Reading a series of nanobody variants against oyster lysozyme 2

The surface this nanobody covers on lysozyme 2 from Crassostrea virginica is a patchwork of helices and loops. The helices offer an aspartate, a histidine and several tyrosines, while the loops supply a small hydrophobic patch and glycine-rich backbone. The structures and binding outcomes here are all computational estimates, and none has been measured.

Target sequence: SISDQCLRCICEVESGCRAIGCHWDVYSNSCGYFQIKQGYWTDCGSPGHSMESCADNYNCASGCVRSYMDHYIKYNGCADTCESYARMHNGGPNGCKSSHHHATDNYWRLVQAKGCS

Starting nanobody: QVQLQESGGGLVQPGGSLRLSCAASGFTFSSHNMYWVRQAPEKGLEWVSTIFFDGKKIYYKDSVKGRFTVSRDNAKNTLYLQMNSLKPEDAAQYYCAKYEYIYDEYSGRYAEIYYRGQGTQVTVSS

Structure prediction before any mutation:
């Protein structure tokens, strides 16, 4: 499963680890600590009262990220590593697969720069 | 082209039951999570249920747990919602929906694209 350290690195890349609310980002809003989108939130079990309020609450948002990663890591064949999870966060359920690395490489480098490996 | 067609709505009394269906085409249904959402007059879309592509992970909005059952038949490309013990608050237009992640080369970022059908009306009155 995704580690607390990895969650913090992703959080730092996405928002500076702050509850920054919703911002328009490529066809839809991305919200909160982890800049999650509506589909992501529904895939993690739709915790909290709304996507917007959950995303701005660290405990709710990080729980959502964990559930999302736990669901998809079982099926996508990727290693249980922060690299895989970072690439999935940026590129969707299959973002960690080698076929998607070209699209998620820059994101992974940003996450590494926050101190994760 | 993604096509989603809902059916099975109607008028029922409180406590009654309905079974909604969603016929899907234009994509590999068995590879996609599916969702039920609903919209009452003058309200926004409200998520109701999620079922994962293989049917093994299912989530429900708290207010419908124990009363609604989502299921899917991947061989028939069909999503279902069994609604029991219906309440006036369940009255809404019901939609089946899916999301797709696509890479947007212009922005260099992944996008989340939402699809839904035309919906089917559920009305609950005594």
């Amino acid at each position: 499963s995704i580690s607390d350290q990895c969650l913090r690195c992703i959080c730092e890349v996405e928002s500076g680890c702050r509850a920054i609310g919703c911002h328009w980002d490529v066809y839809s809003n991305s919200c909160g600590y982890f800049q999650i989108k509506q589909g992501y939130w529904t895939d993690c079990g739709s915790p909290g009262h709304s996507m917007e309020s959950c995303a701005d609450n660290y405990n709710c948002a990080s729980g959502c990220v964990r559930s999302y990663m736990d669901h998809y890591i079982k099926y996508n064949g990727c290693a249980d590593t922060c690299e895989s999870y970072a690439r999935m966060h940026n590129g969707g359920p299959n973002g960690c697969k080698s076929s998607h690395h070209h699209a998620t490489d820059n994101y992974w480098r940003l996450v590494q720069a926050k101190g994760c490996s | 082209q993604v096509q989603l067609q809902e059916s099975g709505g109607g008028l029922v009394q409180p406590g009654g039951s309905l079974r909604l269906s969603c016929a899907a085409s234009g994509f590999t249904f068995s590879s996609h999570n599916m969702y039920w959402v609903r919209q009452a007059p003058e309200k926004g879309l409200e998520w109701v249920s999620t079922i994962f592509f293989d049917g093994k992970k299912i989530y429900y909005k708290d207010s419908v747990k124990g009363r609604f059952t989502v299921s899917r038949d991947n061989a028939k490309n069909t999503l279902y919602l069994q609604m029991n013990s219906l309440k006036p608050e369940d009255a809404a237009q019901y939609y089946c929906a899916k999301y797709e992640y696509i890479y947007d080369e212009y922005s260099g970022r992944y996008a989340e694209i939402y699809y839904r059908g035309q919906g089917t009306q559920v009305t609950v009155s005594s």

Numbering is sequential along each chain, with no antibody scheme applied. At the start, the binder's CDR1 hydrogen-bonds to target Asp43 and Tyr72, CDR2 lies against target His71 and Tyr75, and CDR3 spreads from target Val26 to Gly91. Each step edits the best design so far, initially the starting nanobody.

Step 1 is Y99S+Y101I+A111V, all in CDR3, and for this variant we'd expect far weaker binding than for the starting design. Originally, binder Tyr99 rests on target Gln38 and Gly39, Tyr101 on target Gly92 and Pro93, and Ala111 on target Val26 and Tyr27. The variant has no reliable placement, so its new contacts can't be read. Losing flat rings that cover glycines is a plausible cost, though the valine may contribute. The edits are dropped.

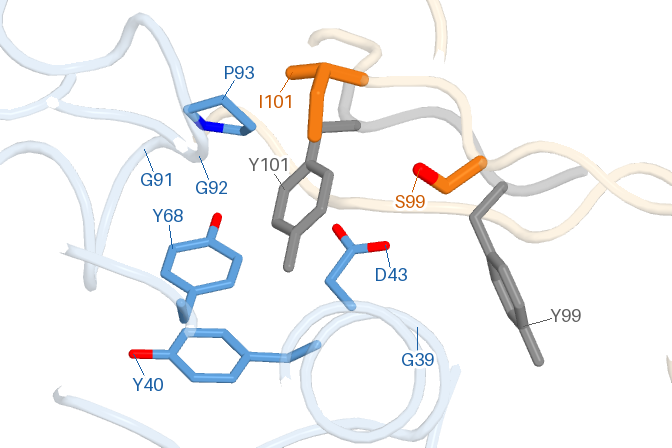
Y101I and Y99S near target Gly39, Asp43, Gly92 and Pro93, with old side chains in gray, new ones in orange and target residues in blue. Only one of the repeated predictions is pictured each time, with dashes for its possible hydrogen bonds; the description keeps to bonds found in a majority of the models.

Following Y110I in step 2, the complex is predicted to be about as stable as before. This CDR3 tyrosine touches target Gly91, His100 and Ala103, whereas isoleucine sits against target Asn90 and Gly91. The aromatic ring therefore looks dispensable, but the edit brings no advantage and isn't kept.

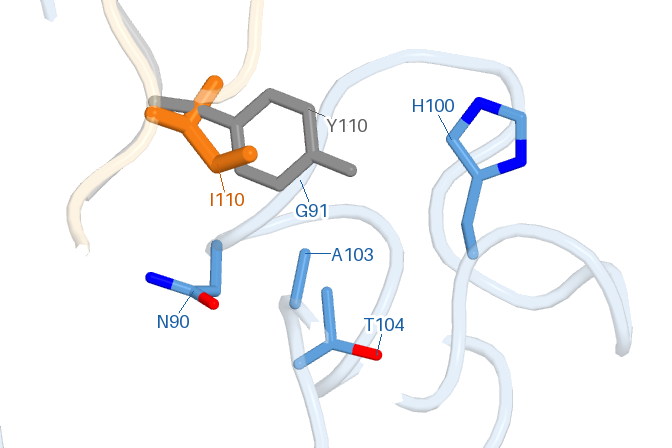
Y110I beside target Asn90, Gly91, His100 and Ala103.

Step 3 models Y101H+Y103W+S107F+R109H in CDR3, and the set appears to impair binding severely. Binder His101 and Trp103 keep the partners of the tyrosines they replace, and Phe107 leans on target Val26. Binder Arg109, however, had a salt bridge to target Asp25, which histidine reduces to a hydrogen bond and packing. Binder Asp54 also loses its hydrogen bond to target Tyr75. Weaker charge pairing may matter, but no edit is isolated, and none is kept.

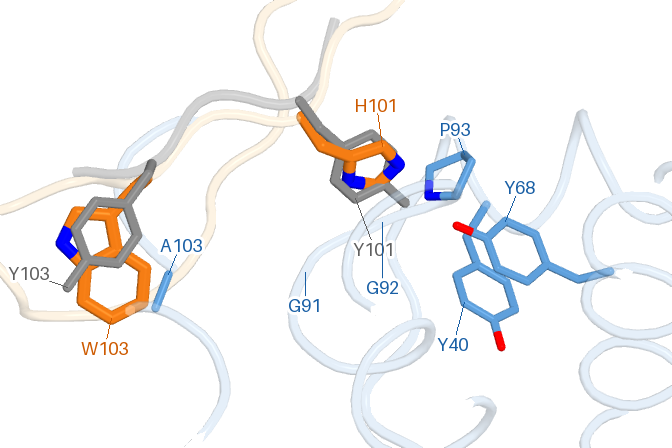
Y101H and Y103W with target Gly92, Pro93 and Ala103.

Given A111G in step 4, the model would expect essentially unaltered binding. Without its methyl group, this CDR3 residue only grazes target Val26 and Tyr27. Meanwhile binder Ile102 settles against target Tyr27 and binder Tyr101 gains a hydrogen bond to target Tyr68, which may offset the loss. The starting design stays in place.

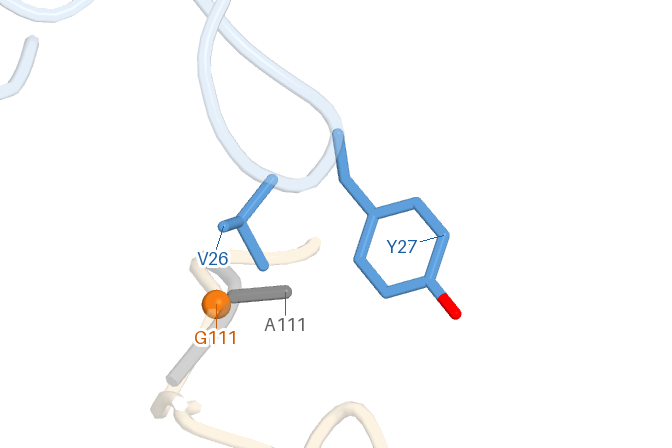
A111G next to target Val26 and Tyr27.

Step 5 brings N33I+F53W+Y59L, predicted to bind much more loosely than the best design so far. In CDR1, Asn33 hydrogen-bonds to target Asp43 and Tyr72, while isoleucine can only press against the aspartate. In CDR2, position 53 moves from target Tyr75 to His71, and Leu59 keeps none of the tyrosine's contacts. The whole binder shifts, and its Tyr35 also stops bonding to target Asp43. Depriving a carboxylate of its donors is a likely penalty. The set is discarded.

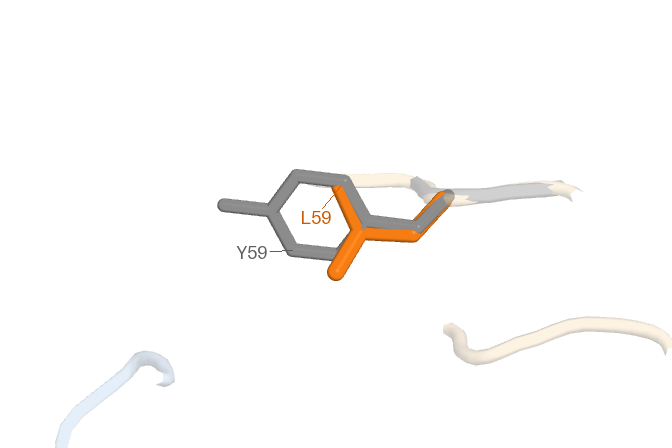
Y59L, with the old binder laid onto the new pose and no target residue near enough to draw.

With F53P+K57I+A111G introduced in step 6, the computed affinity holds roughly steady. Proline in CDR2 gives up the phenylalanine's contact with target Tyr75, but binder Phe52 and Asp54 move against that ring, perhaps compensating. Binder Ile57 touches target His71 as lysine did, suggesting that this contact needs no charge. Binder Gly111 again comes with Ile102 meeting target Tyr27. Nothing is carried forward.

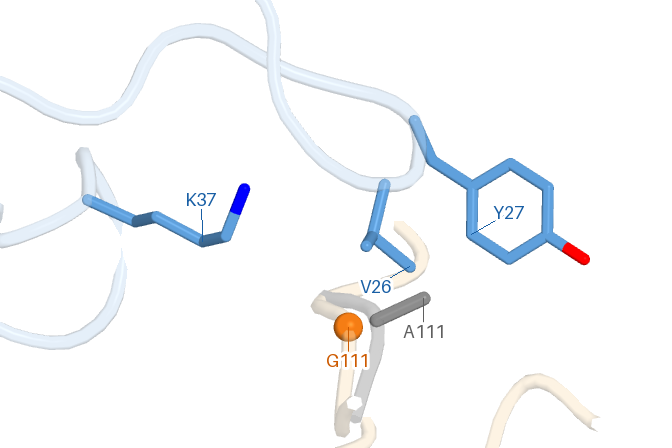
A111G with target Val26, Tyr27 and Lys37.

For the Y59H variant in step 7, we'd expect slightly weaker binding than for the best design so far. Tyr59 in CDR2 lies across target Cys44, Gly45 and His71 and hydrogen-bonds to that histidine. The smaller ring retains only target Gly45. Since this edit stands alone, it suggests that tyrosine's reach and hydroxyl are modestly useful, and the tyrosine stays.

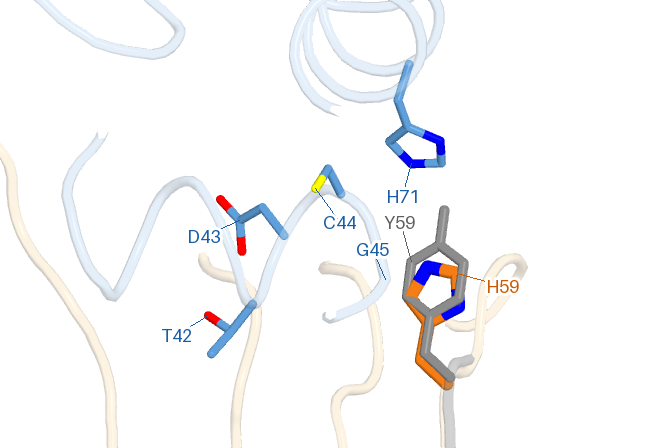
Y59H beside target Cys44, Gly45 and His71.

Following N33H+D104I+Y110S in step 8, the modeled complex is far less stable. The edits replace binder Asn33, a hydrogen-bond partner of target Asp43 and Tyr72, along with CDR3 residues that touch target Val26 and the area around Gly91. No dependable pose emerges, so the contacts can't tell us which change does the damage. All are rejected.

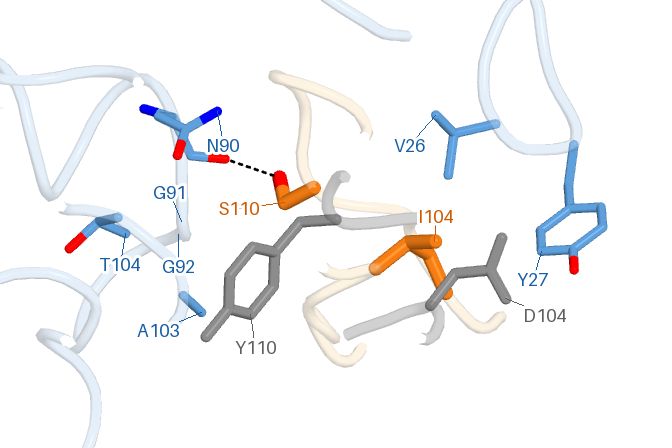
Y110S and D104I near target Val26, Tyr27, Gly91 and Ala103.

What is modeled in step 9 is N33Y+F53M+Y103F, and it appears to impair binding. The bulky binder Tyr33 spreads over target Thr42 through Gly45, bonding to backbone there and giving up target Tyr72. Binder Met53 meets target His71 in place of Tyr75, and binder Phe103 adds target His100 and His102. As in step 5, the pose moves, binder Tyr35 loses its bond to target Asp43, and framework Trp47 leaves target Thr42 and Ser46. The new contacts seemingly don't repay that disruption, and the set is dropped.

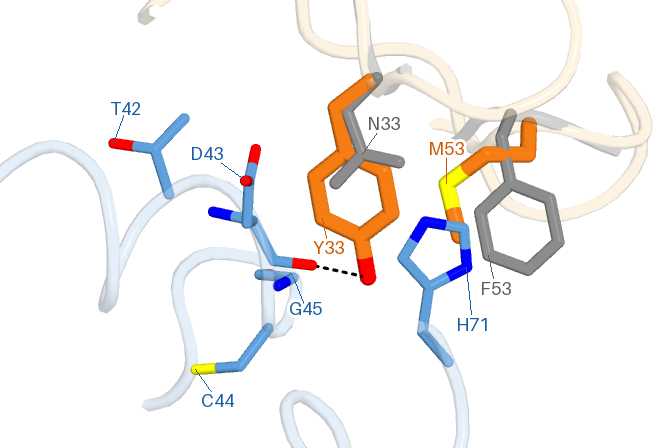
N33Y and F53M near target Thr42, Asp43, Gly45 and His71, with the old binder laid onto the new pose.

Given F52L+Y59S+Y101Q+E112D in step 10, the model would expect greatly diminished binding. The edits remove CDR2 rings from target His71 and a CDR3 ring from target Gly92 and Pro93. They also shorten binder Glu112, which hydrogen-bonds to the backbone of target Gln38, Gly39 and Tyr40. Exposed amides at the start of a helix suit a carboxylate, and aspartate might fall short of them. That remains a guess, because this variant can't be placed with confidence. It isn't kept.

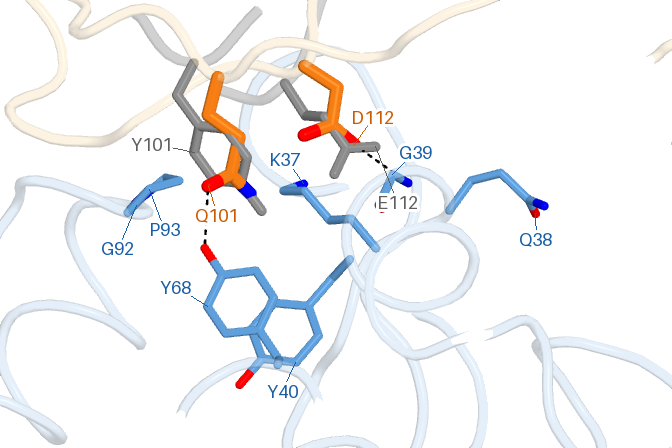
E112D and Y101Q with target Gln38, Gly39, Tyr40, Gly92 and Pro93.

Step 11 brings T50N+Y103V+S107V, probably indistinguishable from the best design so far in predicted binding. Asn50 in CDR2 reaches the backbone of target Thr42, a residue that threonine only brushed. In CDR3, Val103 adds target Gly91 and His100, and Val107 makes fuller contact with target Val26. However, binder Tyr110 lets go of target His100 and Ala103, so gains and losses may cancel. These edits are left behind.

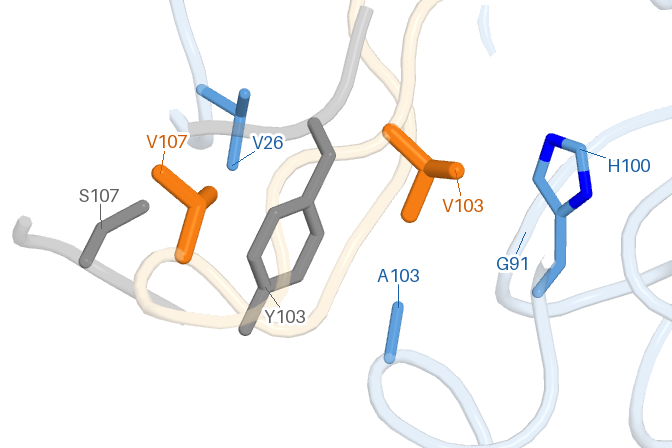
Y103V and S107V near target Val26, Gly91, His100 and Ala103.

With Y103F introduced in step 12, the predicted affinity is about the same. The CDR3 ring keeps target Ala103 and adds target Gly91 and His100, so its hydroxyl seems unnecessary in this setting. This also points to the other edits as the likelier trouble in step 9. Tyrosine is retained.

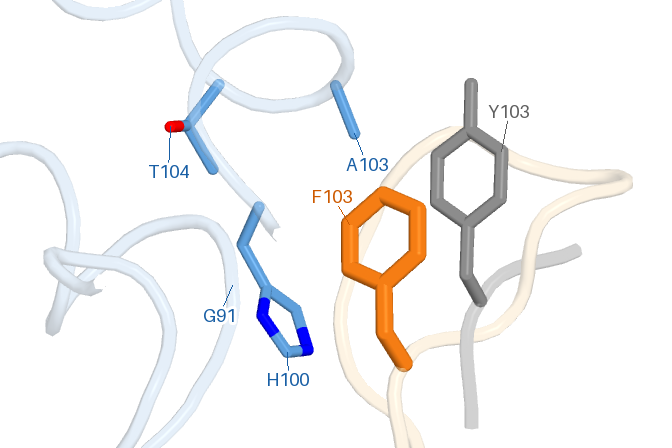
Y103F against target Gly91, His100 and Ala103.

For the S107P variant in step 13, we'd expect binding on par with the best design so far. Proline rests on target Val26, which the CDR3 serine hardly reached. Binder Tyr101 trades contact with target Gly92 for hydrogen bonds to target Gly39, Tyr40 and Asp43, while binder Tyr103 leaves target Ala103. The rearrangement yields no apparent net benefit and isn't adopted.

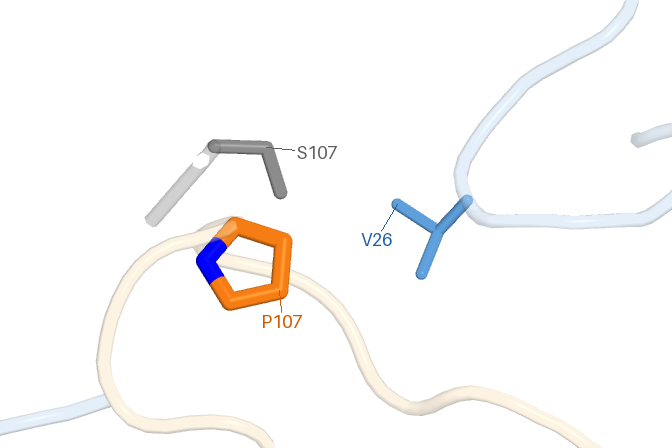
S107P beside target Val26.

Following H32N+Y101R+S107L in step 14, the complex is predicted to be more stable. Where binder Tyr101 lay on target Gly92 and Pro93, arginine runs along target Gly91 and Gly92 and hydrogen-bonds to the backbone of Asn90. Binder Leu107 covers target Val26 more fully than serine, and position 32 in CDR1 makes no lasting contact either way. A long, flexible donor plausibly suits this exposed backbone, but the credit can't be divided among the edits. Together they become the best design so far.

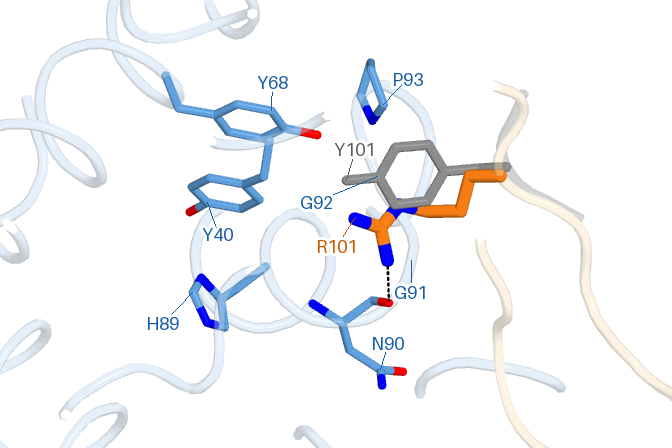
Y101R alongside target Asn90, Gly91, Gly92 and Pro93.

Step 15 models S31K+K57I+I58K+A111G, and the set appears to enhance binding. Binder positions 31 in CDR1 and 58 in CDR2 have no steady partner before or after. Binder Ile57 keeps the contact with target His71, while Gly111 loosens its touch on target Val26 and Tyr27 and binder Ile102 moves against the latter. K57I and A111G were both in the neutral set of step 6, so the lysines or the changed background may matter. The contacts don't explain the gain, but the whole set is carried forward.

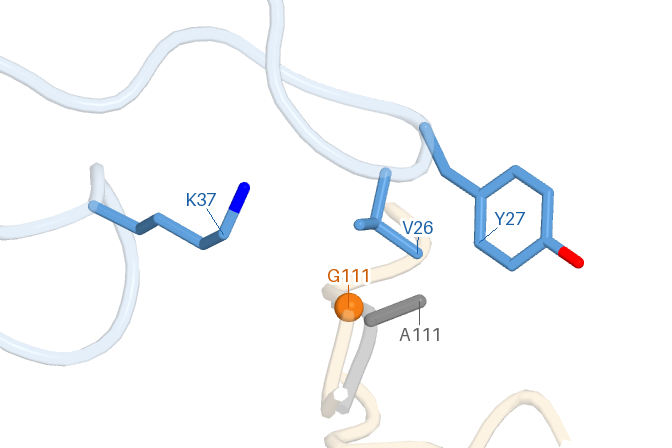
A111G near target Val26, Tyr27 and Lys37.

Given Y110M in step 16, the model would expect improved binding. In the best design so far, binder Tyr110 touches target Asn90, Gly91, Ala103 and Thr104. Methionine lies on target Gly91 and Gly92, and its backbone hydrogen-bonds to that of target Asn90. Binder Arg101 leaves this stretch to form a salt bridge with target Asp43, and binder Tyr103 bonds to the backbone of target Ala103. A flexible, unbranched chain may let CDR3 settle more closely. Isoleucine was neutral here, but it was tried without Arg101, so the benefit could depend on context. The edit is kept.

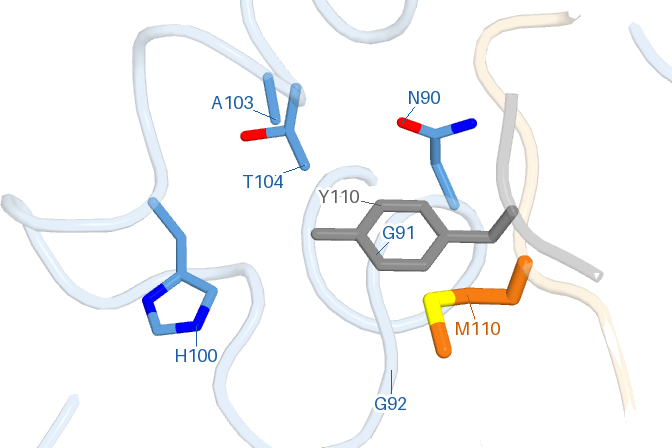
Y110M with target Asn90, Gly91, Gly92 and Ala103.

The best design overall carries S31K+H32N+K57I+I58K+Y101R+S107L+Y110M+A111G, from steps 14, 15 and 16. It ranks far above the start in predicted binding, and its interface is modeled with confidence.

Final nanobody: QVQLQESGGGLVQPGGSLRLSCAASGFTFSKNNMYWVRQAPEKGLEWVSTIFFDGKIKYYKDSVKGRFTVSRDNAKNTLYLQMNSLKPEDAAQYYCAKYERIYDEYLGRMGEIYYRGQGTQVTVSS

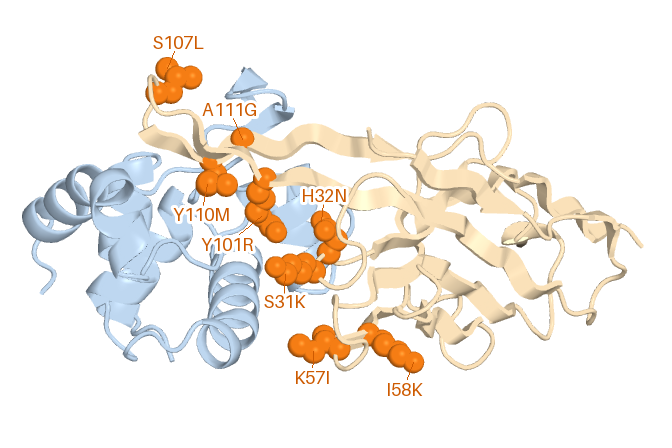
The whole final complex, with the target in pale blue, the binder in pale orange and side chains that differ from the start as orange spheres.

So what does this target want? The predictions favor polar partners around target Asp43, supplied by binder Asn33, Tyr35 and Arg101. They also favor keeping binder Arg109 opposite target Asp25, and binder Glu112 against the backbone of target Gly39 and Tyr40, though neither was varied alone. Aromatic residues carry much of the helical surface, with binder Phe52 and Tyr59 at target His71 and binder Tyr99 over target Gln38 and Gly39. Along target Asn90 to Gly92, methionine at binder position 110 is the best-supported individual choice.

Binder positions 57, 103 and 107 appear tolerant of nonpolar replacements, and 111 accepts glycine. The predictions argue against shortening binder Tyr59 and, on the evidence of combined edits only, against isoleucine, histidine or glutamine at 101. They likewise disfavor a greasy or bulky replacement for binder Asn33, since every variant with one ranks lower and either shifts on the target or has no reliable pose.